# A nanobody against bacterial ureidoglycolate hydrolase

The starting design is a nanobody that sits against loops of bacterial ureidoglycolate hydrolase, using both its framework and its complementarity-determining regions (CDRs).

Target sequence: MQIEAVNVLESDFSPYGRVYDMKSSQGSTDPATRTIHSEGPGWSDSYTVNPLISSNGSLGFTLGSACPFSSAKMERHLLTEEALFCAADPIVLAVAAPTEEDYPSAENIRAFVIEPGTVVVLNKGTWHDACHGVERAAHYYWMATCGLGASPWVEVKGGPVLVTAPEPANG

Starting design: QVQLQESGGGLVQPGGSLRLSCAASGDISNFIGVGWYRQSPGKQRELVATILNNGDAEHVYSVKGRFTISRENAKNAWYLQMNSLKPEDTGVYYCHAGDYFGRESWGQGTQVTVSS

Structure prediction before any mutation:
């Protein structure tokens, strides 16, 4: 099975979590994803109105290989959200929504491109793989409550799923 | 150093109940939370239930409604109440704790066998 990632800002991400467009000067009208913009001499910023995670958070930094990649196993975090955003280069995130089963299924996997300036926050219990770079290996940051035990990576039923990035713009 | 010790395992008939206990010795002031895991022969260790120090708890779907993880009144002990046990619940059950300094502790495990 093969799927192509789509831009997270051009998609309905709500089954999996929330999306913040941190580059938007007006932010979102959705109360769940609202940001506040401010500026001063030599700077401008935006911040999220709602907390990204509901408990104490650790900041992580992960290197993912380039697309395409094979998603054969996924993990989930039952008691923490996970915020994710790229360091410099765009990344691809493969996810599956929770079901009444304790494993992810290939038919439920979707993949999304997260570009610089976009923050994704996964709901508790959302199945996910490590992110991968769109064109090249890429680092990304994440925030979650850590130390809740080793998260077993669970085999994708009916997998693996080959995940491809969209073709890059002319450059 | 924190050490964890499980107890309460045993042989039980389908439909029966067991209560597992996880006792911690040492300084637990920096714990984030505790999890129960189980392992059947030849399979990877699987999460069963987890609880944060703030009391938030969750269970995997296969045990939801039958198992309850708990910690009572700031004790150095955690419990897994296991009701309506099924043969597929058979395995070695491990208690796990992690702390804010990245240290992890596992117990030695307690055997649960559900058979008629």
């Amino acid at each position: 099975m093969q799927i192509e990632a789509v831009n997270v800002l051009e998609s309905d991400f709500s089954p999996y979590g929330r999306v913040y467009d941190m580059k938007s000067s007006q932010g979102s009208t959705d109360p769940a994803t609202r940001t506040i913009h401010s500026e001063g001499p030599g700077w401008s910023d935006s911040y999220t109105v709602n907390p990204l995670i509901s408990s104490n958070g650790s900041l992580g930094f992960t290197l993912g290989s380039a697309c395409p990649f094979s998603s054969a196993k996924m993990e989930r975090h039952l008691l923490t959200e996970e915020a994710l955003f790229c360091a410099a280069d765009p990344i691809v995130l493969a996810v599956a929504a929770p079901t009444e089963e304790d494993y992810p299924s290939a038919e439920n996997i979707r993949a999304f491109v997260i570009e610089p300036g976009t923050v994704v926050v996964l709901n508790k219990g959302t199945w996910h793989d490590a992110c991968h770079g769109v064109e090249r290996a890429a680092h990304y940051y994440w925030m979650a409550t850590c130390g809740l035990g080793a998260s077993p990576w669970v085999e994708v039923k009916g997998g693996p799923v080959l995940v491809t990035a969209p073709e890059p713009a002319n450059g | 150093q924190v050490q964890l010790q499980e107890s309460g395992g045993g042989l039980v008939q389908p439909g029966g109940s067991l209560r597992l206990s996880c006792a911690a010795s040492g300084d637990i002031s920096n714990f984030i939370g505790v999890g129960w895991y189980r392992q059947s022969p030849g399979k990877q260790r699987e999460l069963v239930a987890t609880i944060l120090n703030n009391g938030d708890a969750e269970h995997v779907y296969s045990v939801k409604g039958r198992f309850t993880i708990s910690r009572e009144n700031a004790k150095n002990a955690w419990y897994l109440q296991m009701n309506s046990l099924k043969p597929e619940d058979t395995g070695v059950y491990y208690c796990h704790a992690g702390d804010y300094f990245g240290r992890e502790s596992w117990g030695q495990g307690t055997q649960v066998t559900v058979s008629s």

Numbering is sequential along each chain and follows no antibody scheme. The binder's Thr50, Leu52 and Glu58 cover a hydrophobic patch formed by target Leu78 and Leu79. Binder Ile32, Tyr37, Leu52 and His96 meet the target's Gly147–Ala150 loop. Framework residues Val60, Tyr61 and Ser62 lie along the acidic target stretch Glu100–Asp102, and binder Tyr100 hydrogen-bonds to target Asn56.

All structures and effects here are computed, with outcomes judged from interface scores rather than experiments. Each trial edits the baseline, the best binder so far.

## Trial 1: phenylalanine in place of Ile51

This edit is inferior by the score. Either side chain at this CDR2 position only grazes target Leu79, so the contacts do not explain the loss.

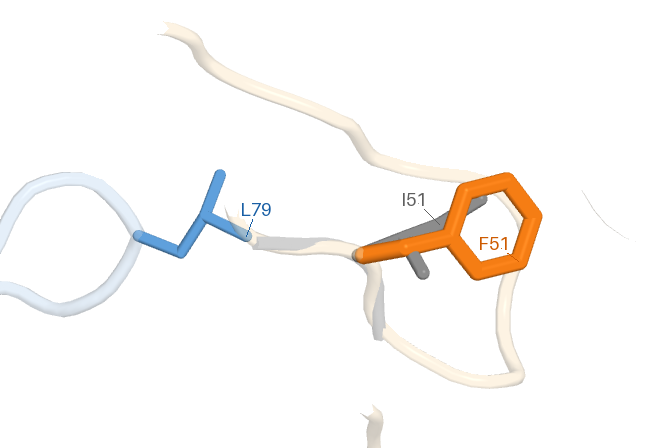
Phenylalanine (orange, new) in place of Ile51 (gray, old), with target Leu79 in blue. Throughout, dashed lines are the polar contacts of just the one model drawn; the text follows the consensus of the predictions, so the two can differ.

## Trial 2: leucine in place of Ile51, phenylalanine in place of His59

The calculation strongly disfavors the pair. In the baseline, these CDR2 residues just brush target Leu79 and Leu78, respectively. The variant cannot be placed reliably on the target, and neither edit can be singled out.

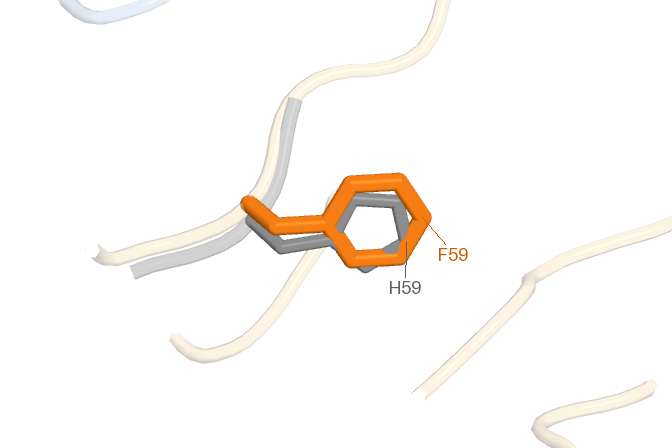
Phenylalanine in place of His59, with no target residue near enough to draw.

## Trial 3: isoleucine in place of Phe31, valine in place of Ile32

This CDR1 variant is superior by the score and becomes the baseline. Position 31 has no stable target contact before or after, while valine keeps isoleucine's packing against target Gly147 and Leu148. Elsewhere, binder Thr50 gains contact with target Leu78, and binder Tyr100 loses its hydrogen bond to target Asn56. The smaller side chains may let the binder settle differently.

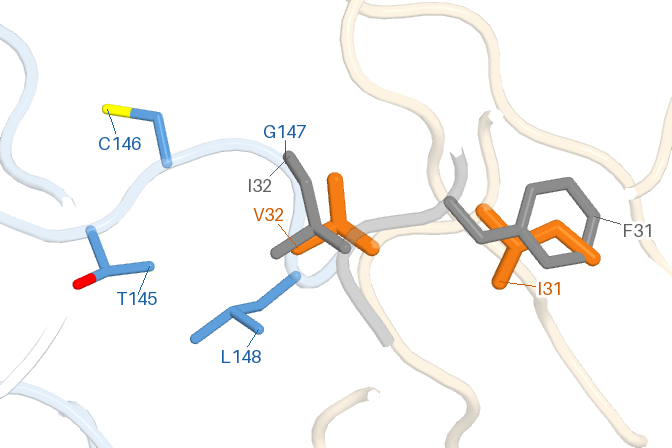
Valine in place of Ile32 and isoleucine in place of Phe31, with target Thr145–Leu148.

## Trial 4: histidine in place of Gly33, isoleucine in place of Leu52

The result is expected to be a much weaker binder. Gly33 in CDR1 lies at the edge of target Gly147, and Leu52 in CDR2 rests on target Leu79 and Leu148. With both changed, no dependable pose emerges. Histidine may lack room, although isoleucine's different branching could also matter.

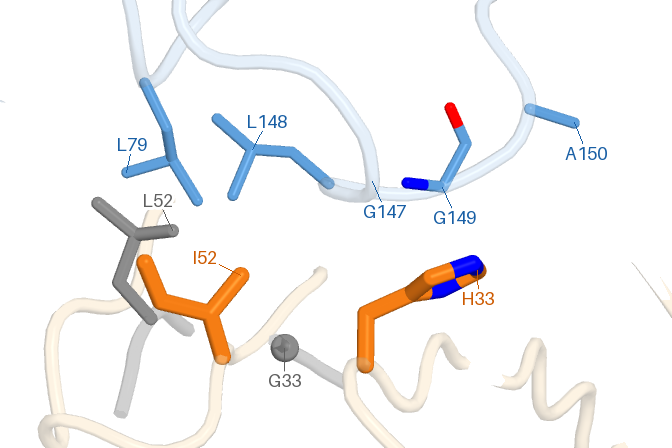
Histidine in place of Gly33 and isoleucine in place of Leu52, with target Leu79 and Gly147–Ala150.

## Trial 5: leucine in place of Thr50, glutamate in place of Asp56, arginine in place of His59

The calculation favors these CDR2 edits, and all three are carried forward. Where Asp56 hardly reaches target Leu79, the longer glutamate packs against it and forms a salt bridge with target Lys124. Leu50 keeps threonine's contact with target Leu79 but not Leu78, and Arg59, like histidine, only skims target Leu78. The salt bridge is a plausible source of the gain, but no edit is tested alone.

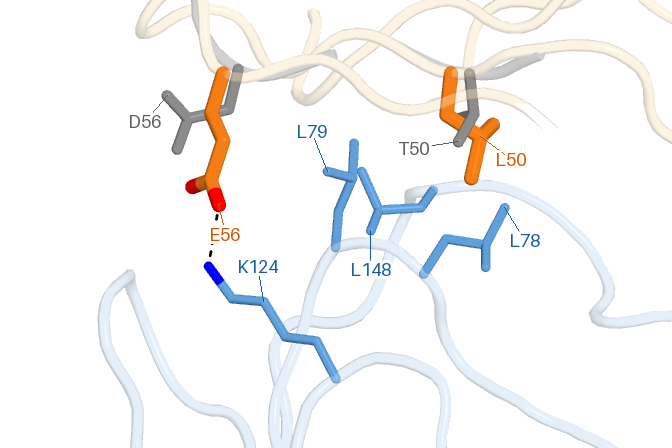
Leucine in place of Thr50 and glutamate in place of Asp56, with target Leu78, Leu79, Lys124 and Leu148.

## Trial 6: aspartate in place of Glu56, phenylalanine in place of Glu58, arginine in place of Glu104

Together these are computed to be highly unfavorable, and the variant has no trustworthy pose. Shortening Glu56 may break its salt bridge to target Lys124, and a rigid ring may not fit where Glu58 lies across target Leu78 and Leu79. Glu104 in CDR3 only borders target Gly149 and Ala150, but its charge reversal could contribute.

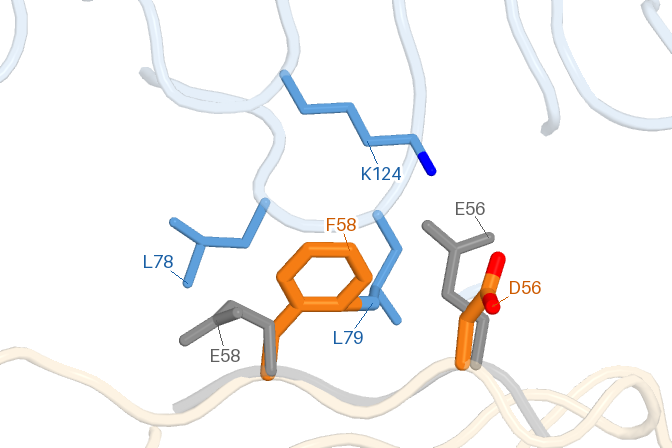
Phenylalanine in place of Glu58 and aspartate in place of Glu56, with target Leu78, Leu79 and Lys124.

## Trial 7: asparagine in place of Leu52

The score is essentially unchanged, and the baseline stays. The polar asparagine gives up most of leucine's packing on target Leu79 and Leu148. Meanwhile, framework Tyr37 gains packing on target Ala150 and framework Leu47 on target Leu78, which may offset the loss.

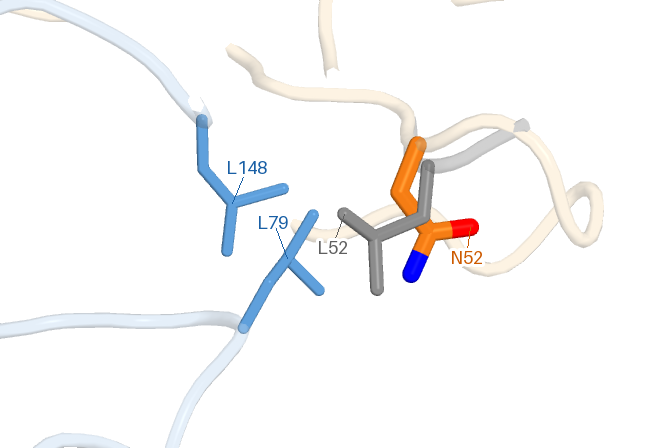
Asparagine in place of Leu52, with target Leu79 and Leu148.

## Trial 8: isoleucine in place of Val32, phenylalanine in place of Ile51, serine in place of Asn54

This combination is disfavored by the calculation. Though larger than valine, Ile32 sits more loosely against target Gly147 and Leu148. Position 51 still grazes target Leu79, position 54 in CDR2 loses a faint contact with target Ser55, and binder Leu47 gains packing on target Leu78. Phe51, unfavorable alone, may account for some of the decline.

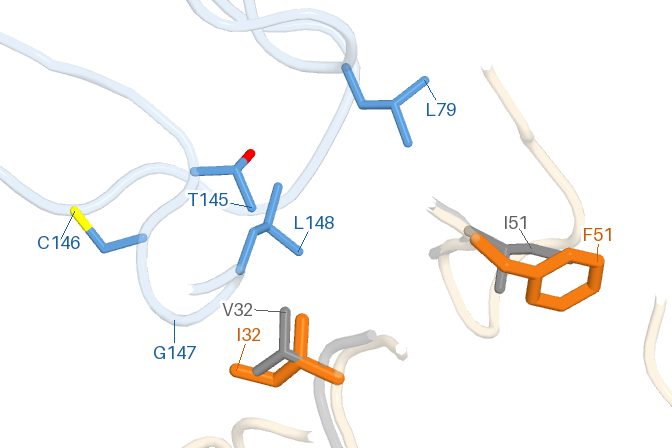
Isoleucine in place of Val32 and phenylalanine in place of Ile51, with target Leu79 and Thr145–Leu148.

## Trial 9: methionine in place of Glu58, glutamine in place of His96

By the score, this variant is far inferior. Methionine covers target Leu78 and Leu79 as glutamate does, and position 96 in CDR3 stays in light contact with target Leu148 and Gly149. The contacts leave the drop unexplained.

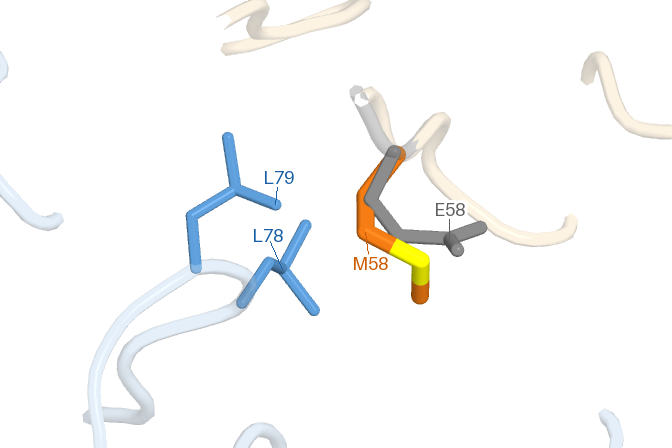
Methionine in place of Glu58, with target Leu78 and Leu79.

## Trial 10: glycine in place of Leu52

This design is expected to be a stronger binder and becomes the baseline. Removing the side chain leaves little contact with target Leu79 and Leu148, but binder Tyr37 and His96 now pack against target Ala150, and binder Leu47 against target Leu78. Glycine may let the surrounding surface seat more closely. Asparagine brings some of the same contacts without a net gain, perhaps because it still takes up room.

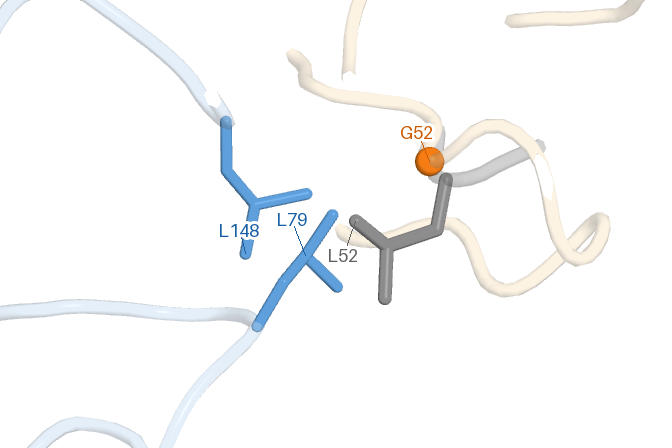
Glycine in place of Leu52, with target Leu79 and Leu148.

## Trial 11: phenylalanine in place of Leu50

The edit is computed to be very unfavorable. Leucine rests against target Leu79, whereas the phenylalanine variant finds no reliable placement. Both are hydrophobic, so the ring's size or shape is the likely problem.

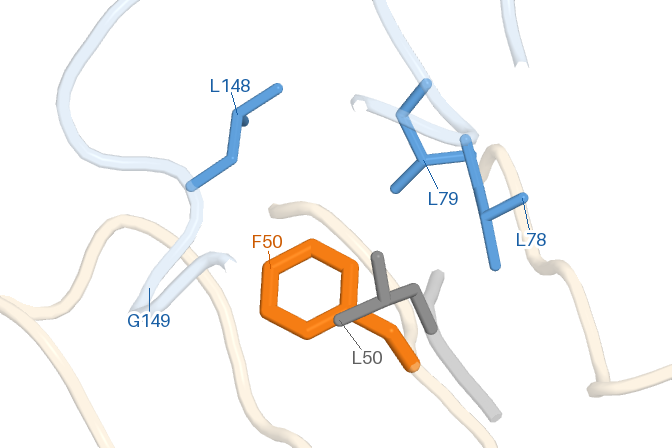
Phenylalanine in place of Leu50, with target Leu78, Leu79, Leu148 and Gly149.

## Trial 12: lysine in place of Arg59, serine in place of Gly98

A much weaker binder is expected from this pair. Arg59 only brushes target Leu78, as Gly98 in CDR3 does target Gly147, and the variant's pose is uncertain. Lysine preserves the charge, which hints that glycine's small size or flexibility matters, but the edits are not separated.

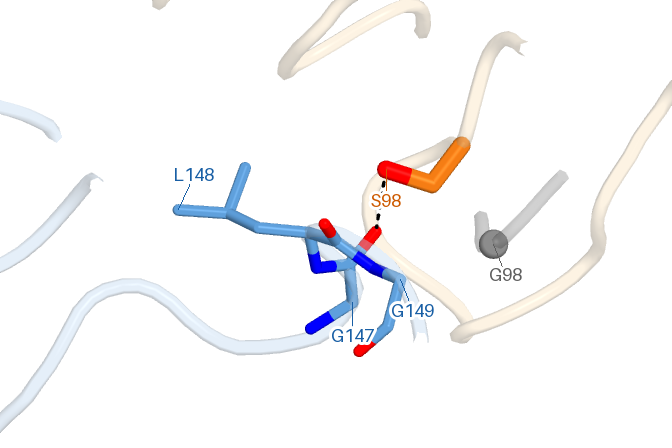
Serine in place of Gly98, with target Gly147, Leu148 and Gly149.

## Trial 13: asparagine in place of Gly33, isoleucine in place of Leu50, glycine in place of Asp99

The calculation heavily disfavors this set. Asn33 adds a hydrogen bond to the backbone of target Gly147, Ile50 reaches target Leu78 as well as Leu79, and position 99 in CDR3 stays marginal near target Gly147. However, binder Val32 loses its packing on target Leu148, as does framework Trp106 on target Ala150. The new contacts may come at the cost of the fit along this loop.

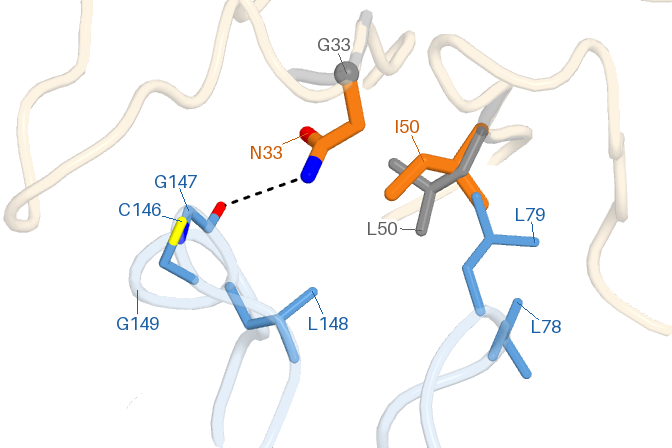
Isoleucine in place of Leu50 and asparagine in place of Gly33, with target Leu78, Leu79 and Cys146–Gly149.

## Trial 14: tyrosine in place of Glu104

This edit is computed to be about neutral and is not kept. Glutamate scarcely meets target Ala150, while tyrosine lies against target Gly147 and Gly149. Binder Leu47 and Leu50 gain packing on target Pro152 and Leu148, respectively, but binder Glu58 loses it on target Leu79 and binder Trp106 on target Ala150. The gains and losses appear to cancel.

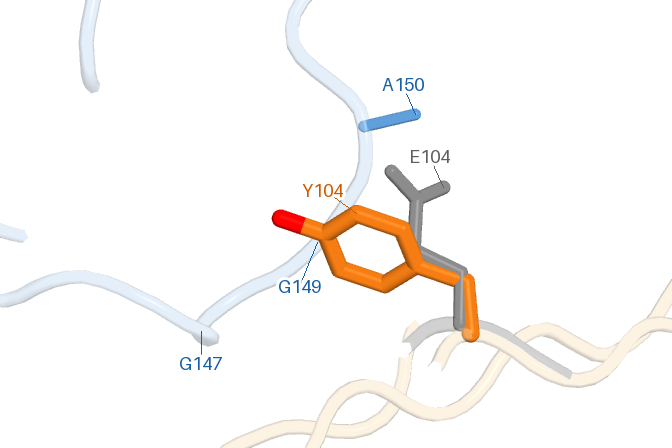
Tyrosine in place of Glu104, with target Gly147, Gly149 and Ala150.

## Trial 15: proline in place of Leu50, phenylalanine in place of Ile51, histidine in place of Tyr100

The variant is markedly inferior by the score and has no credible pose. Proline may distort the strand that presents Leu50 to target Leu79, and Phe51 is already disfavored alone. Tyr100 in CDR3 has no lasting target contact to lose.

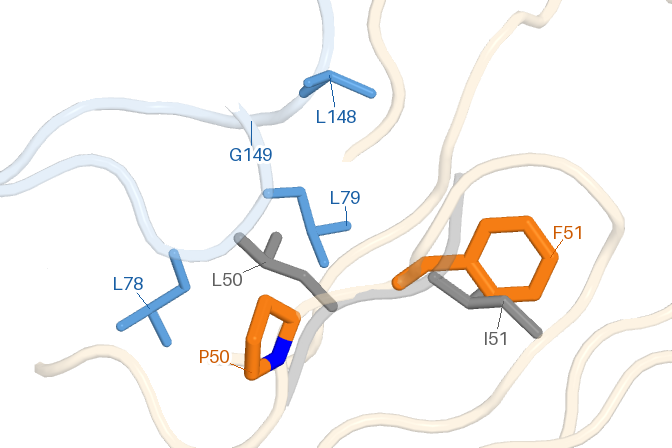
Proline in place of Leu50 and phenylalanine in place of Ile51, overlaid on the baseline's pose with target Leu78, Leu79, Leu148 and Gly149.

## The final design

The best design comes from trial 10 and differs from the start by Ile31, Val32, Leu50, Gly52, Glu56 and Arg59. It is far superior to the start by the score, and its interface is predicted with confidence.

Final design: QVQLQESGGGLVQPGGSLRLSCAASGDISNIVGVGWYRQSPGKQRELVALIGNNGEAERVYSVKGRFTISRENAKNAWYLQMNSLKPEDTGVYYCHAGDYFGRESWGQGTQVTVSS

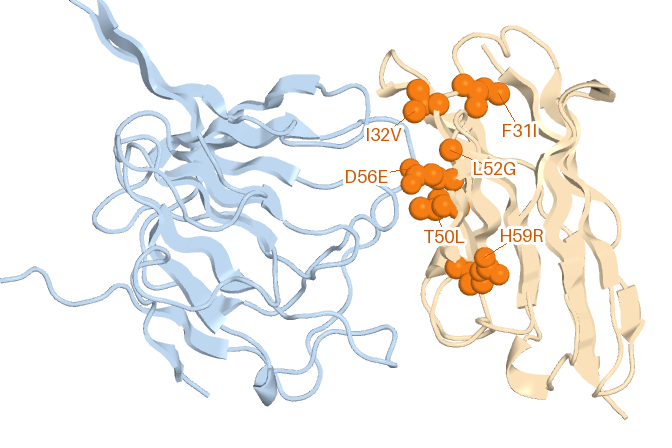
The final complex, with the target pale blue, the binder pale orange and side chains that differ from the start as orange spheres.

## What the predictions favor

At target Leu78 and Leu79, the predictions favor aliphatic packing from binder Leu47 and Leu50, alongside Glu58 and a Glu56 long enough to reach target Lys124. Along the target's Gly147–Ala150 loop, they favor a compact Val32, packing from Tyr37, His96 and Trp106, and a hydrogen bond from Tyr37 to the target backbone. Glycine at binder position 52 appears to make room for this fit. Binder Val60, Tyr61 and Ser62, which are never edited, engage target Glu100 and Asp102 through packing and hydrogen bonds.

The clearest thing to avoid is phenylalanine at binder position 50 or 51. Replacing binder Gly33, Glu58 or Gly98 is also disfavored, though only tested alongside other edits. Overall, the predictions favor modest side chains that preserve the fit across these loops over added bulk.